The target is a putative restriction endonuclease domain-containing protein from Chroococcales.

Target sequence: MCNNQTYEVFSSDLRVWIPEHKRGVYPDVMVITGDAIFNENRQDEIVNPCLIFEVLSPSTSSYDRGDKFLYYRSISYLKEYILVDQVNYFIEHYTKTENNQWLLQEYQDINDMIKLNSIDIDLKISDIYENISITK

Starting nanobody, numbered sequentially along the chain: QVQLQESGGGLVQAGGSLRLSCAASGSLSIMARLGWYRQAPGKQRELVAVIQFNSIKYADSVKGRFTISRDNAKNTVYLQMDSLRPEDTAVYYCNAELLLNLSQDYWGQGTQVTVSS

All structures and outcomes described here come from model predictions rather than from experiments.

## Round 1: L28T

L28T, in CDR1, is predicted to improve binding. The original leucine has no consistent contact with the target, and the threonine only grazes target D127, in a helix. The main gains are next door: binder S27 forms hydrogen bonds to target E130 and N131, and binder S29 forms one to the backbone of target K124. Binder L100 loses contact with target V84. A smaller, polar residue may let CDR1 settle more closely against this acidic surface. The L28T variant becomes the parent sequence.

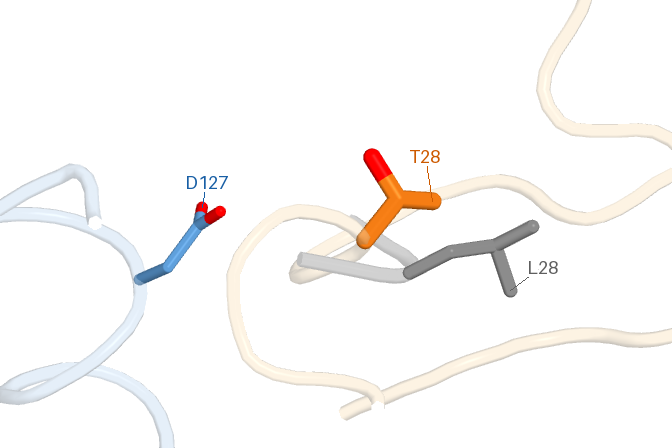
L28T beside target D127, with the old side chain in gray, the new one in orange and target residues in blue. Each close-up shows one of several predicted models, with close polar atoms joined by dashes; the description keeps to bonds found in a majority of the models.

## Round 2: S27R/Q52K/F53Y

S27R/Q52K/F53Y is strongly disfavored by the calculation, which cannot place the variant reliably. In the parent, binder S27 hydrogen-bonds to target E130 and N131, and Q52 in CDR2 hydrogen-bonds to target E8. Binder F53 lies against target V9, I119 and I121. Arginine and lysine might complement the glutamates, but their length may not fit, and tyrosine brings a hydroxyl to a nonpolar patch. Any of these could be responsible. The parent is retained.

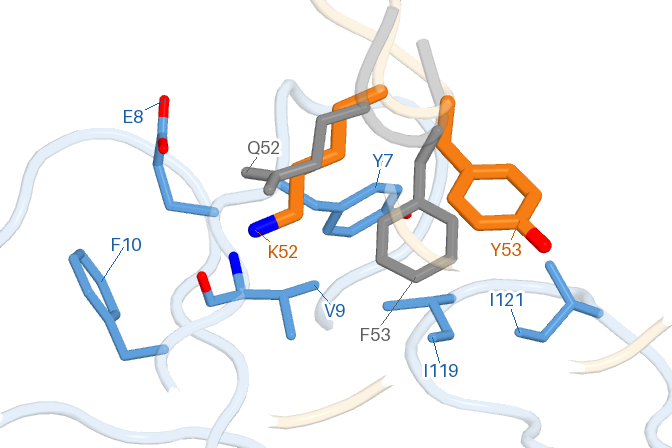
Q52K and F53Y overlaid on the parent's pose, near target Y7, E8, V9, I119 and I121.

## Round 3: N54F/S55L

The CDR2 pair N54F/S55L is predicted to impair binding severely. In the parent, binder N54 lightly brushes target Q5 and Y7, and S55 rests against target T6. The variant has no dependable binding geometry, so its contacts cannot be read. Larger hydrophobic side chains may suit this edge of the target's strand less well than small polar ones. Neither mutation is kept.

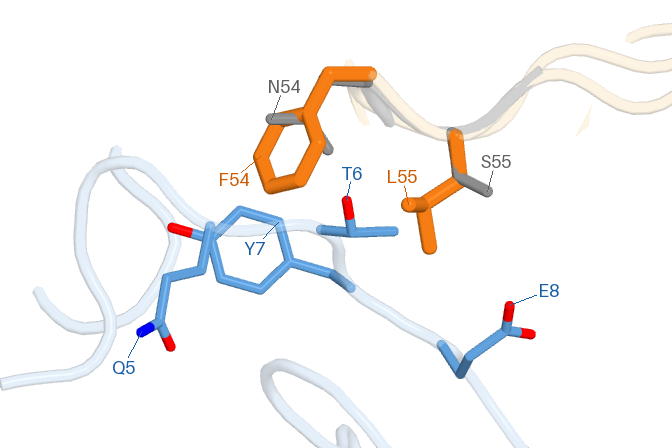
N54F and S55L superimposed on the parent's pose, alongside target Q5, T6, Y7 and E8.

## Round 4: S27N/S29F/L99I

A large predicted loss of binding follows S27N/S29F/L99I, and the model finds no convincing placement. All three positions engage the target in the parent. Binder S27 bonds to target E130 and N131, S29 bonds to target D127 and the K124 backbone, and L99 in CDR3 contacts target V29, F53 and L123. Phenylalanine cannot make serine's side-chain hydrogen bonds, and isoleucine branches closer to the backbone than leucine, but the effects cannot be separated. The parent is unchanged.

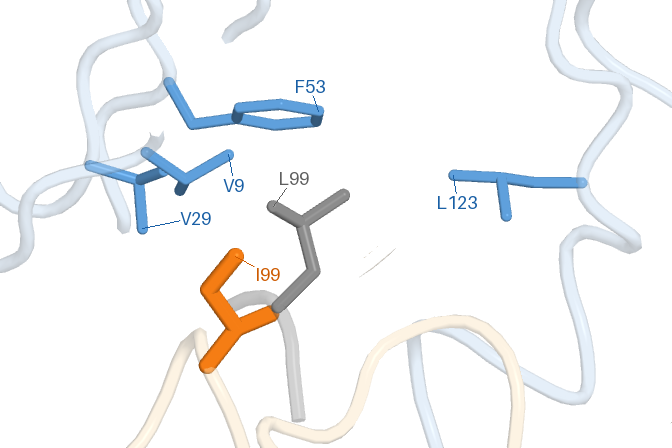
L99I with target V9, V29, F53 and L123.

## Round 5: S55A/L102I

S55A/L102I is predicted to be very harmful, leaving the binder's position uncertain. Both mutations are conservative. In the parent, binder S55 touches target T6, while L102 in CDR3 has no persistent partner. Alanine removes a hydroxyl that bonds to the target Y7 backbone in the starting design, but the parent's own contacts do not explain so large a loss. The pair is discarded.

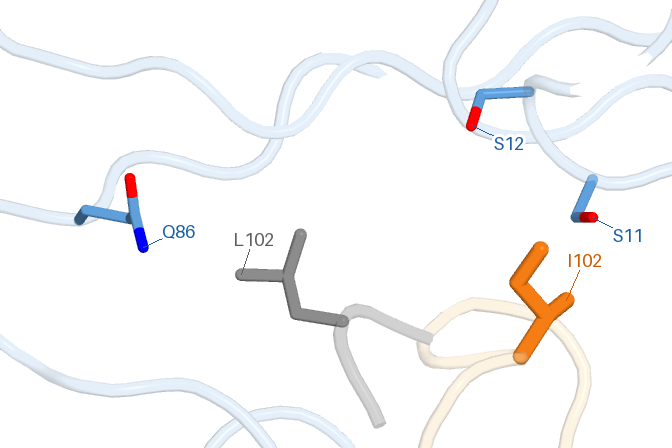
L102I laid onto the parent's pose, near target S11, S12 and Q86.

## Round 6: G26N/S29F/Y106F

The calculation favors G26N/S29F/Y106F. Binder positions 26 and 106 give up their faint contacts with target D127 and N131, respectively. Position 29 trades its interactions with target L123, K124 and D127 for a backbone hydrogen bond to target E130.

The binder shifts, and its T28 now lies against target E130, bonding to it through both side chain and backbone. Binder Q1 and S27 lose their bonds to target N131, and S27 leaves target D127. The benefit plausibly comes from this regrouping of CDR1 around E130, although no single mutation can be credited. S29F also appears in round 4, so that loss depends on the accompanying changes. All three mutations enter the parent sequence.

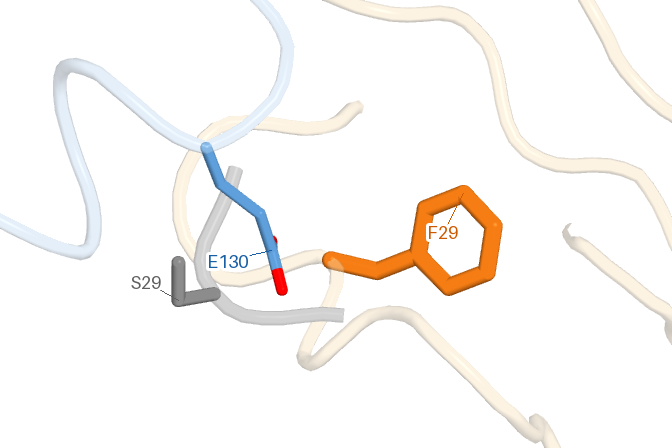
S29F near target E130, with the previous binder laid onto the new pose.

## Round 7: L100F

L100F, in CDR3, is predicted to be harmless, with no clear gain. Leucine and phenylalanine both contact the hydrophobic pocket formed by target V29, F53, V55 and I132. Binder L99 moves from target V9 to V29 and gains a backbone hydrogen bond to target S11. Meanwhile, binder F29 loses its bond to target E130, and binder Q52 loses its bond to the target V9 backbone. The pocket appears to accept a ring, with the surrounding changes perhaps cancelling out. The parent keeps L100.

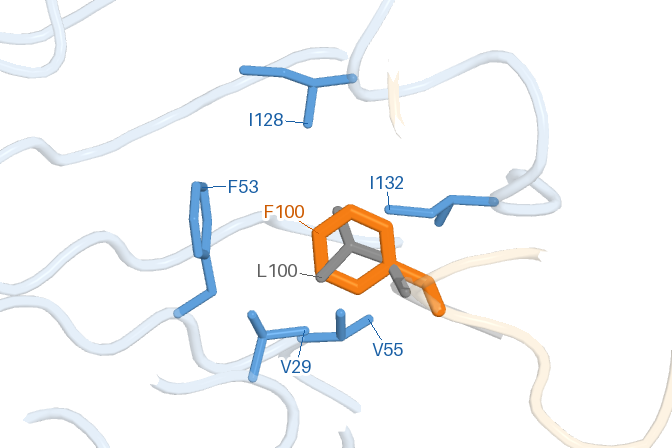
L100F among target V29, F53, V55, I128 and I132.

## Round 8: N54L/L98Q

N54L/L98Q is predicted to destabilize the complex greatly, and no reliable arrangement emerges. In the parent, binder N54 rests against target Y7 and bonds to it through the backbone, while L98 in CDR3 contacts target N131. The mutations remove a polar group at the first site and add one at the second. Leucine could in principle keep the backbone bond, so the contacts leave the cause unresolved. The parent stands.

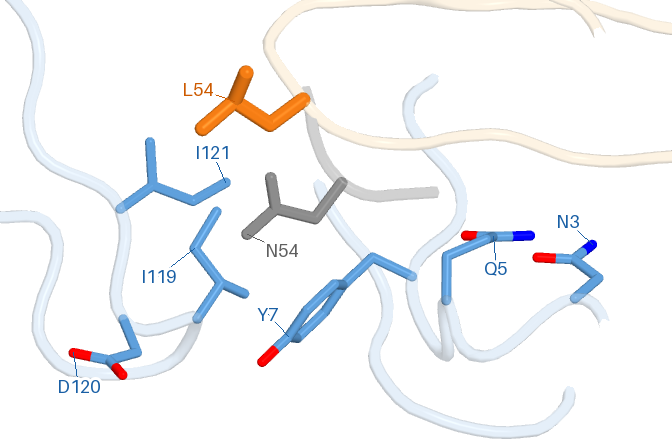
N54L with target Q5, Y7, I119 and I121 nearby.

## Round 9: N54Q/S55P/K57S

Binding is predicted to be much weaker with N54Q/S55P/K57S in CDR2. In the parent, binder N54 and S55 hydrogen-bond to target Y7, and K57 forms a salt bridge with target E8. These interactions all disappear: Q54 contacts target F38 instead, and P55 and S57 have no steady partners.

The binder moves, with its Q1 and V2 bonding to target E130 in place of S27 and T28. Proline lacks both a backbone NH and serine's hydroxyl, and serine cannot replace lysine's charge, so the variant probably loses its hold on the Y7–E8 strand. It is not carried forward.

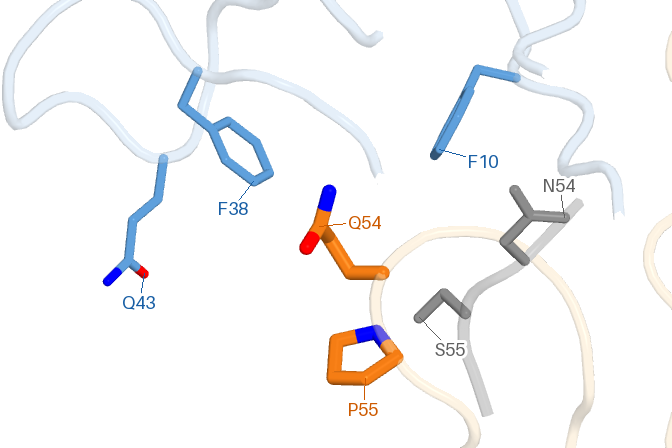
N54Q and S55P with target F10, F38 and Q43, the parent binder laid onto the new pose.

## Round 10: T28H/N54L/L102W

T28H/N54L/L102W is heavily disfavored by the calculation, and its binding mode is undefined. In the parent, binder T28 hydrogen-bonds to target D127 and E130, N54 engages target Y7, and L102 lies against target S11 and S12. Histidine may not reproduce threonine's short-range bonds, and tryptophan may crowd the serine loop. N54L is shared with round 8, which makes it suspect, but it is never tested alone. The parent remains in place.

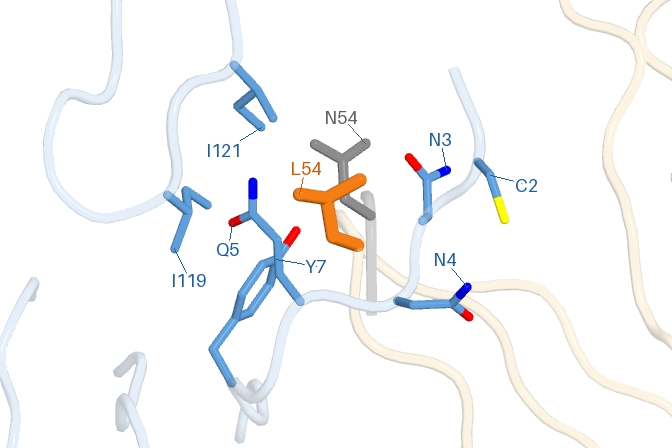
N54L overlaid on the parent's pose, near target Q5, Y7, I119 and I121.

## Round 11: M31W

On its own, M31W in CDR1 is predicted to impair binding sharply. The parent's methionine fits against target F53 and I128, whereas the tryptophan variant cannot be positioned with confidence. Methionine is slender and flexible, and the rigid indole is probably too bulky for this space despite being hydrophobic. M31 is retained.

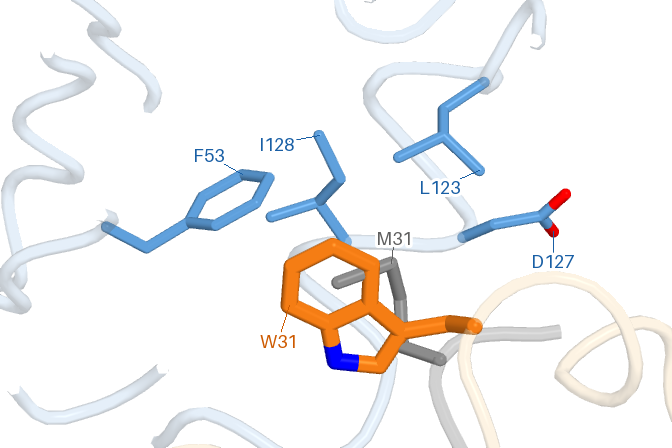
M31W beside target F53, L123, D127 and I128.

## Round 12: S27G/I56V/L98F

S27G/I56V/L98F is predicted to be harmful. Binder S27 hydrogen-bonds to target E130, which glycine only skims. Binder T28 and F29 also lose their bonds to E130, although binder I30 gains contact with target L123. Position 56 in CDR2 stays clear of the target, and position 98 contacts target N131 as either residue. The likeliest explanation is that losing the hydroxyl and adding flexibility loosens CDR1, though S27G is not isolated. The parent is kept.

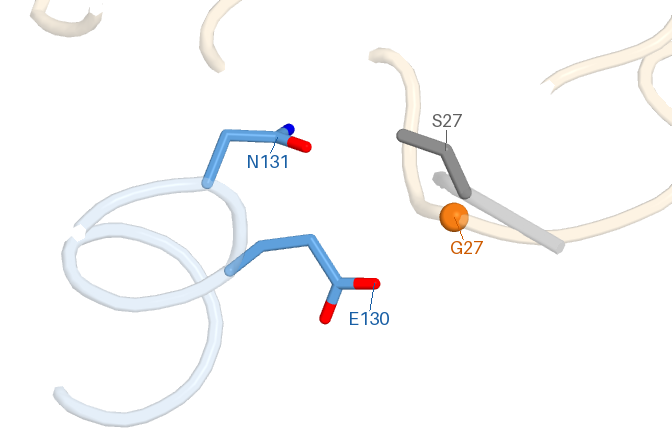
S27G next to target E130 and N131.

## Round 13: Q52I/L100W

Q52I/L100W is predicted to stabilize the complex. Binder I52 gives up glutamine's hydrogen bond to the target V9 backbone but keeps contact with that valine, a suitable nonpolar partner. Binder W100 retains target V29, F53, V55 and I132, reaches N131, and hydrogen-bonds to the backbone of target I128. Binder L102 also gains contact with target D13.

The indole offers more surface than leucine and an NH donor, which may suit a pocket bordered by backbone carbonyls. Either mutation could supply the gain, and both join the parent sequence.

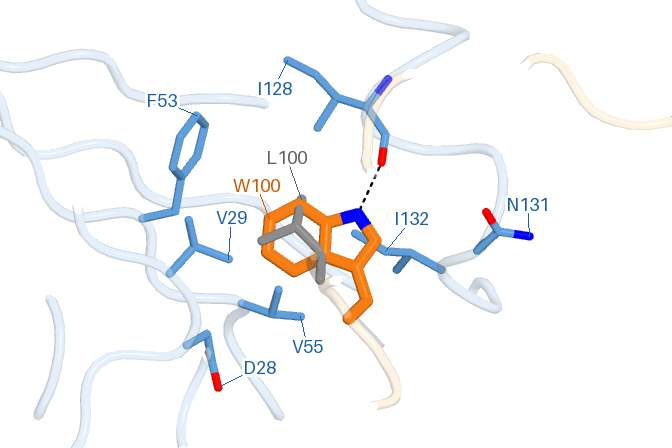
W100 from L100W among target V29, F53, V55, I128, N131 and I132.

## Round 14: N54T/W100F/L102I

N54T/W100F/L102I is predicted to be helpful. Binder T54 keeps the backbone hydrogen bond to target Y7 and adds one through its hydroxyl. Binder F100 loses tryptophan's interactions with target I128 and N131 but still occupies the pocket. Binder I102 keeps target S11 and loses D13, while binder M31 gains contacts with target F53 and L123.

The added bond and closer packing may outweigh the losses, but the individual contributions are unknown. L102I, also present in round 5, is tolerated in this setting. This variant becomes the parent sequence.

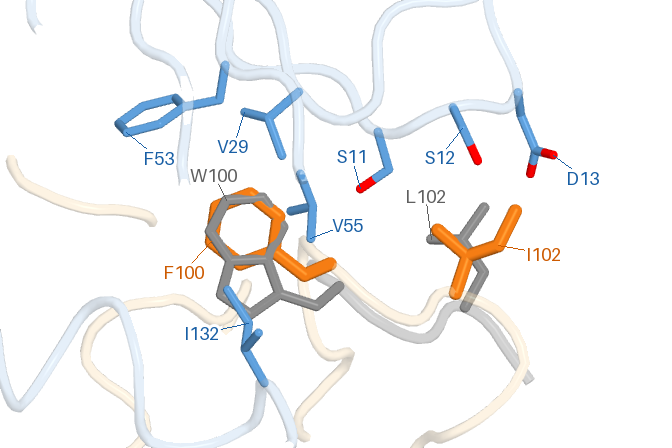
W100F and L102I with target S11, S12, D13, V29, F53, V55 and I132.

## Round 15: F29S/I52V/F100L

The calculation strongly disfavors F29S/I52V/F100L. Binder S29 bonds to target D127 in place of F29's backbone bond to E130. Binder V52 contacts target Y7 and E8 as well as V9, and L100 exchanges target V29 for V84.

The binder shifts, and its T28 loses the hydrogen bonds to target D127 and E130, although binder N26 and S27 gain contacts with E130. Since leucine and phenylalanine at position 100 are comparable in round 7, disruption of the CDR1 arrangement is the more plausible cause. The parent is unchanged.

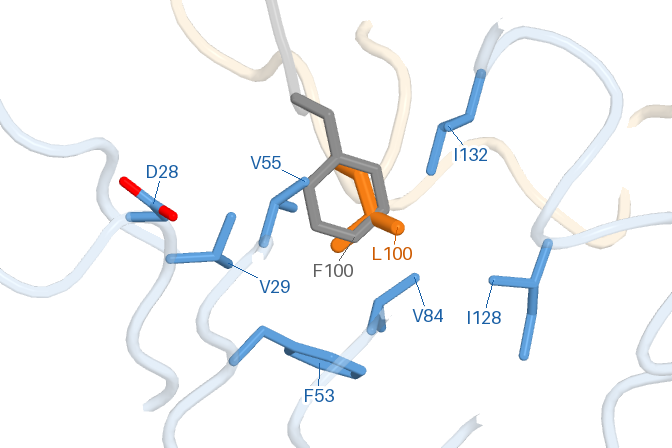
F100L among target V29, F53, V55, V84 and I132.

## Round 16: T54W

T54W is predicted to impair binding. Binder position 54 keeps its backbone hydrogen bond to target Y7 but loses the side-chain bond, and binder M31 loses contact with target F53 and L123. These are features gained in round 14. With only one residue changed, the result supports threonine here, probably for its compact shape and hydroxyl. T54 stays.

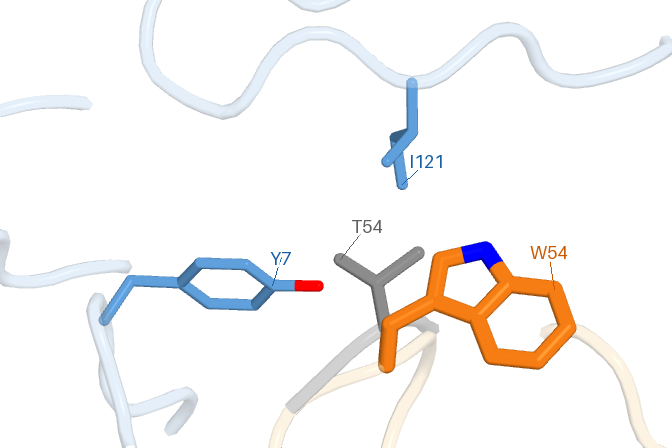
T54W near target Y7 and I121.

## The final design

The best design is the round 14 variant, carrying G26N/L28T/S29F/Q52I/N54T/L100F/L102I/Y106F. It is predicted to bind far better than the starting nanobody, and its interface is modelled with confidence.

Final sequence: QVQLQESGGGLVQAGGSLRLSCAASNSTFIMARLGWYRQAPGKQRELVAVIIFTSIKYADSVKGRFTISRDNAKNTVYLQMDSLRPEDTAVYYCNAELLFNISQDFWGQGTQVTVSS

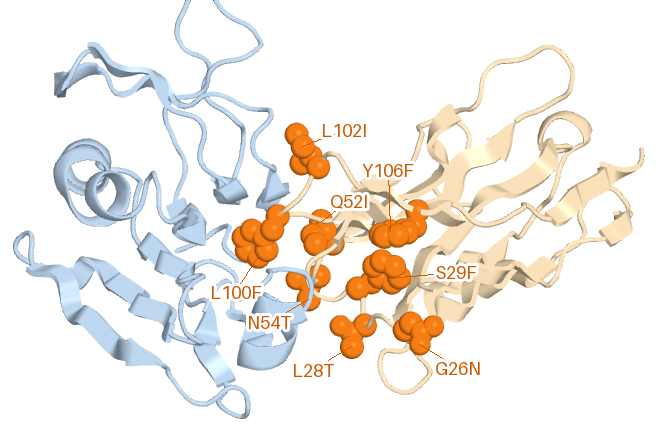
The final complex, with the target in pale blue, the binder in pale orange and side chains that differ from the start as orange spheres.

## What the target wants

At the helix bearing target D127 and E130, the predictions favor small hydroxyl-bearing residues at binder positions 27 and 28, supported by the backbone of F29. Along the target's Y7–V9 strand, they favor binder T54 and S55 for hydrogen bonds to Y7, K57 for a salt bridge with E8, and R33 for a bond to the V9 backbone.

Between these polar sites, the preferred side chains are hydrophobic. Binder F53 covers target Y7, V9, I119, I121 and L123, with binder I52 and L99 also meeting V9. The flexible binder M31 fits against target F53, L123 and I128. Binder position 100 accepts leucine, phenylalanine or tryptophan in the pocket of target V29, F53, V55 and I132, with phenylalanine in the best design.

The predictions argue most directly against tryptophan at binder positions 31 and 54. They also disfavor combinations that put large hydrophobic residues at position 54, replace S55 or K57, or strip CDR1 of its bonds to target E130, although this evidence comes from mutations made together.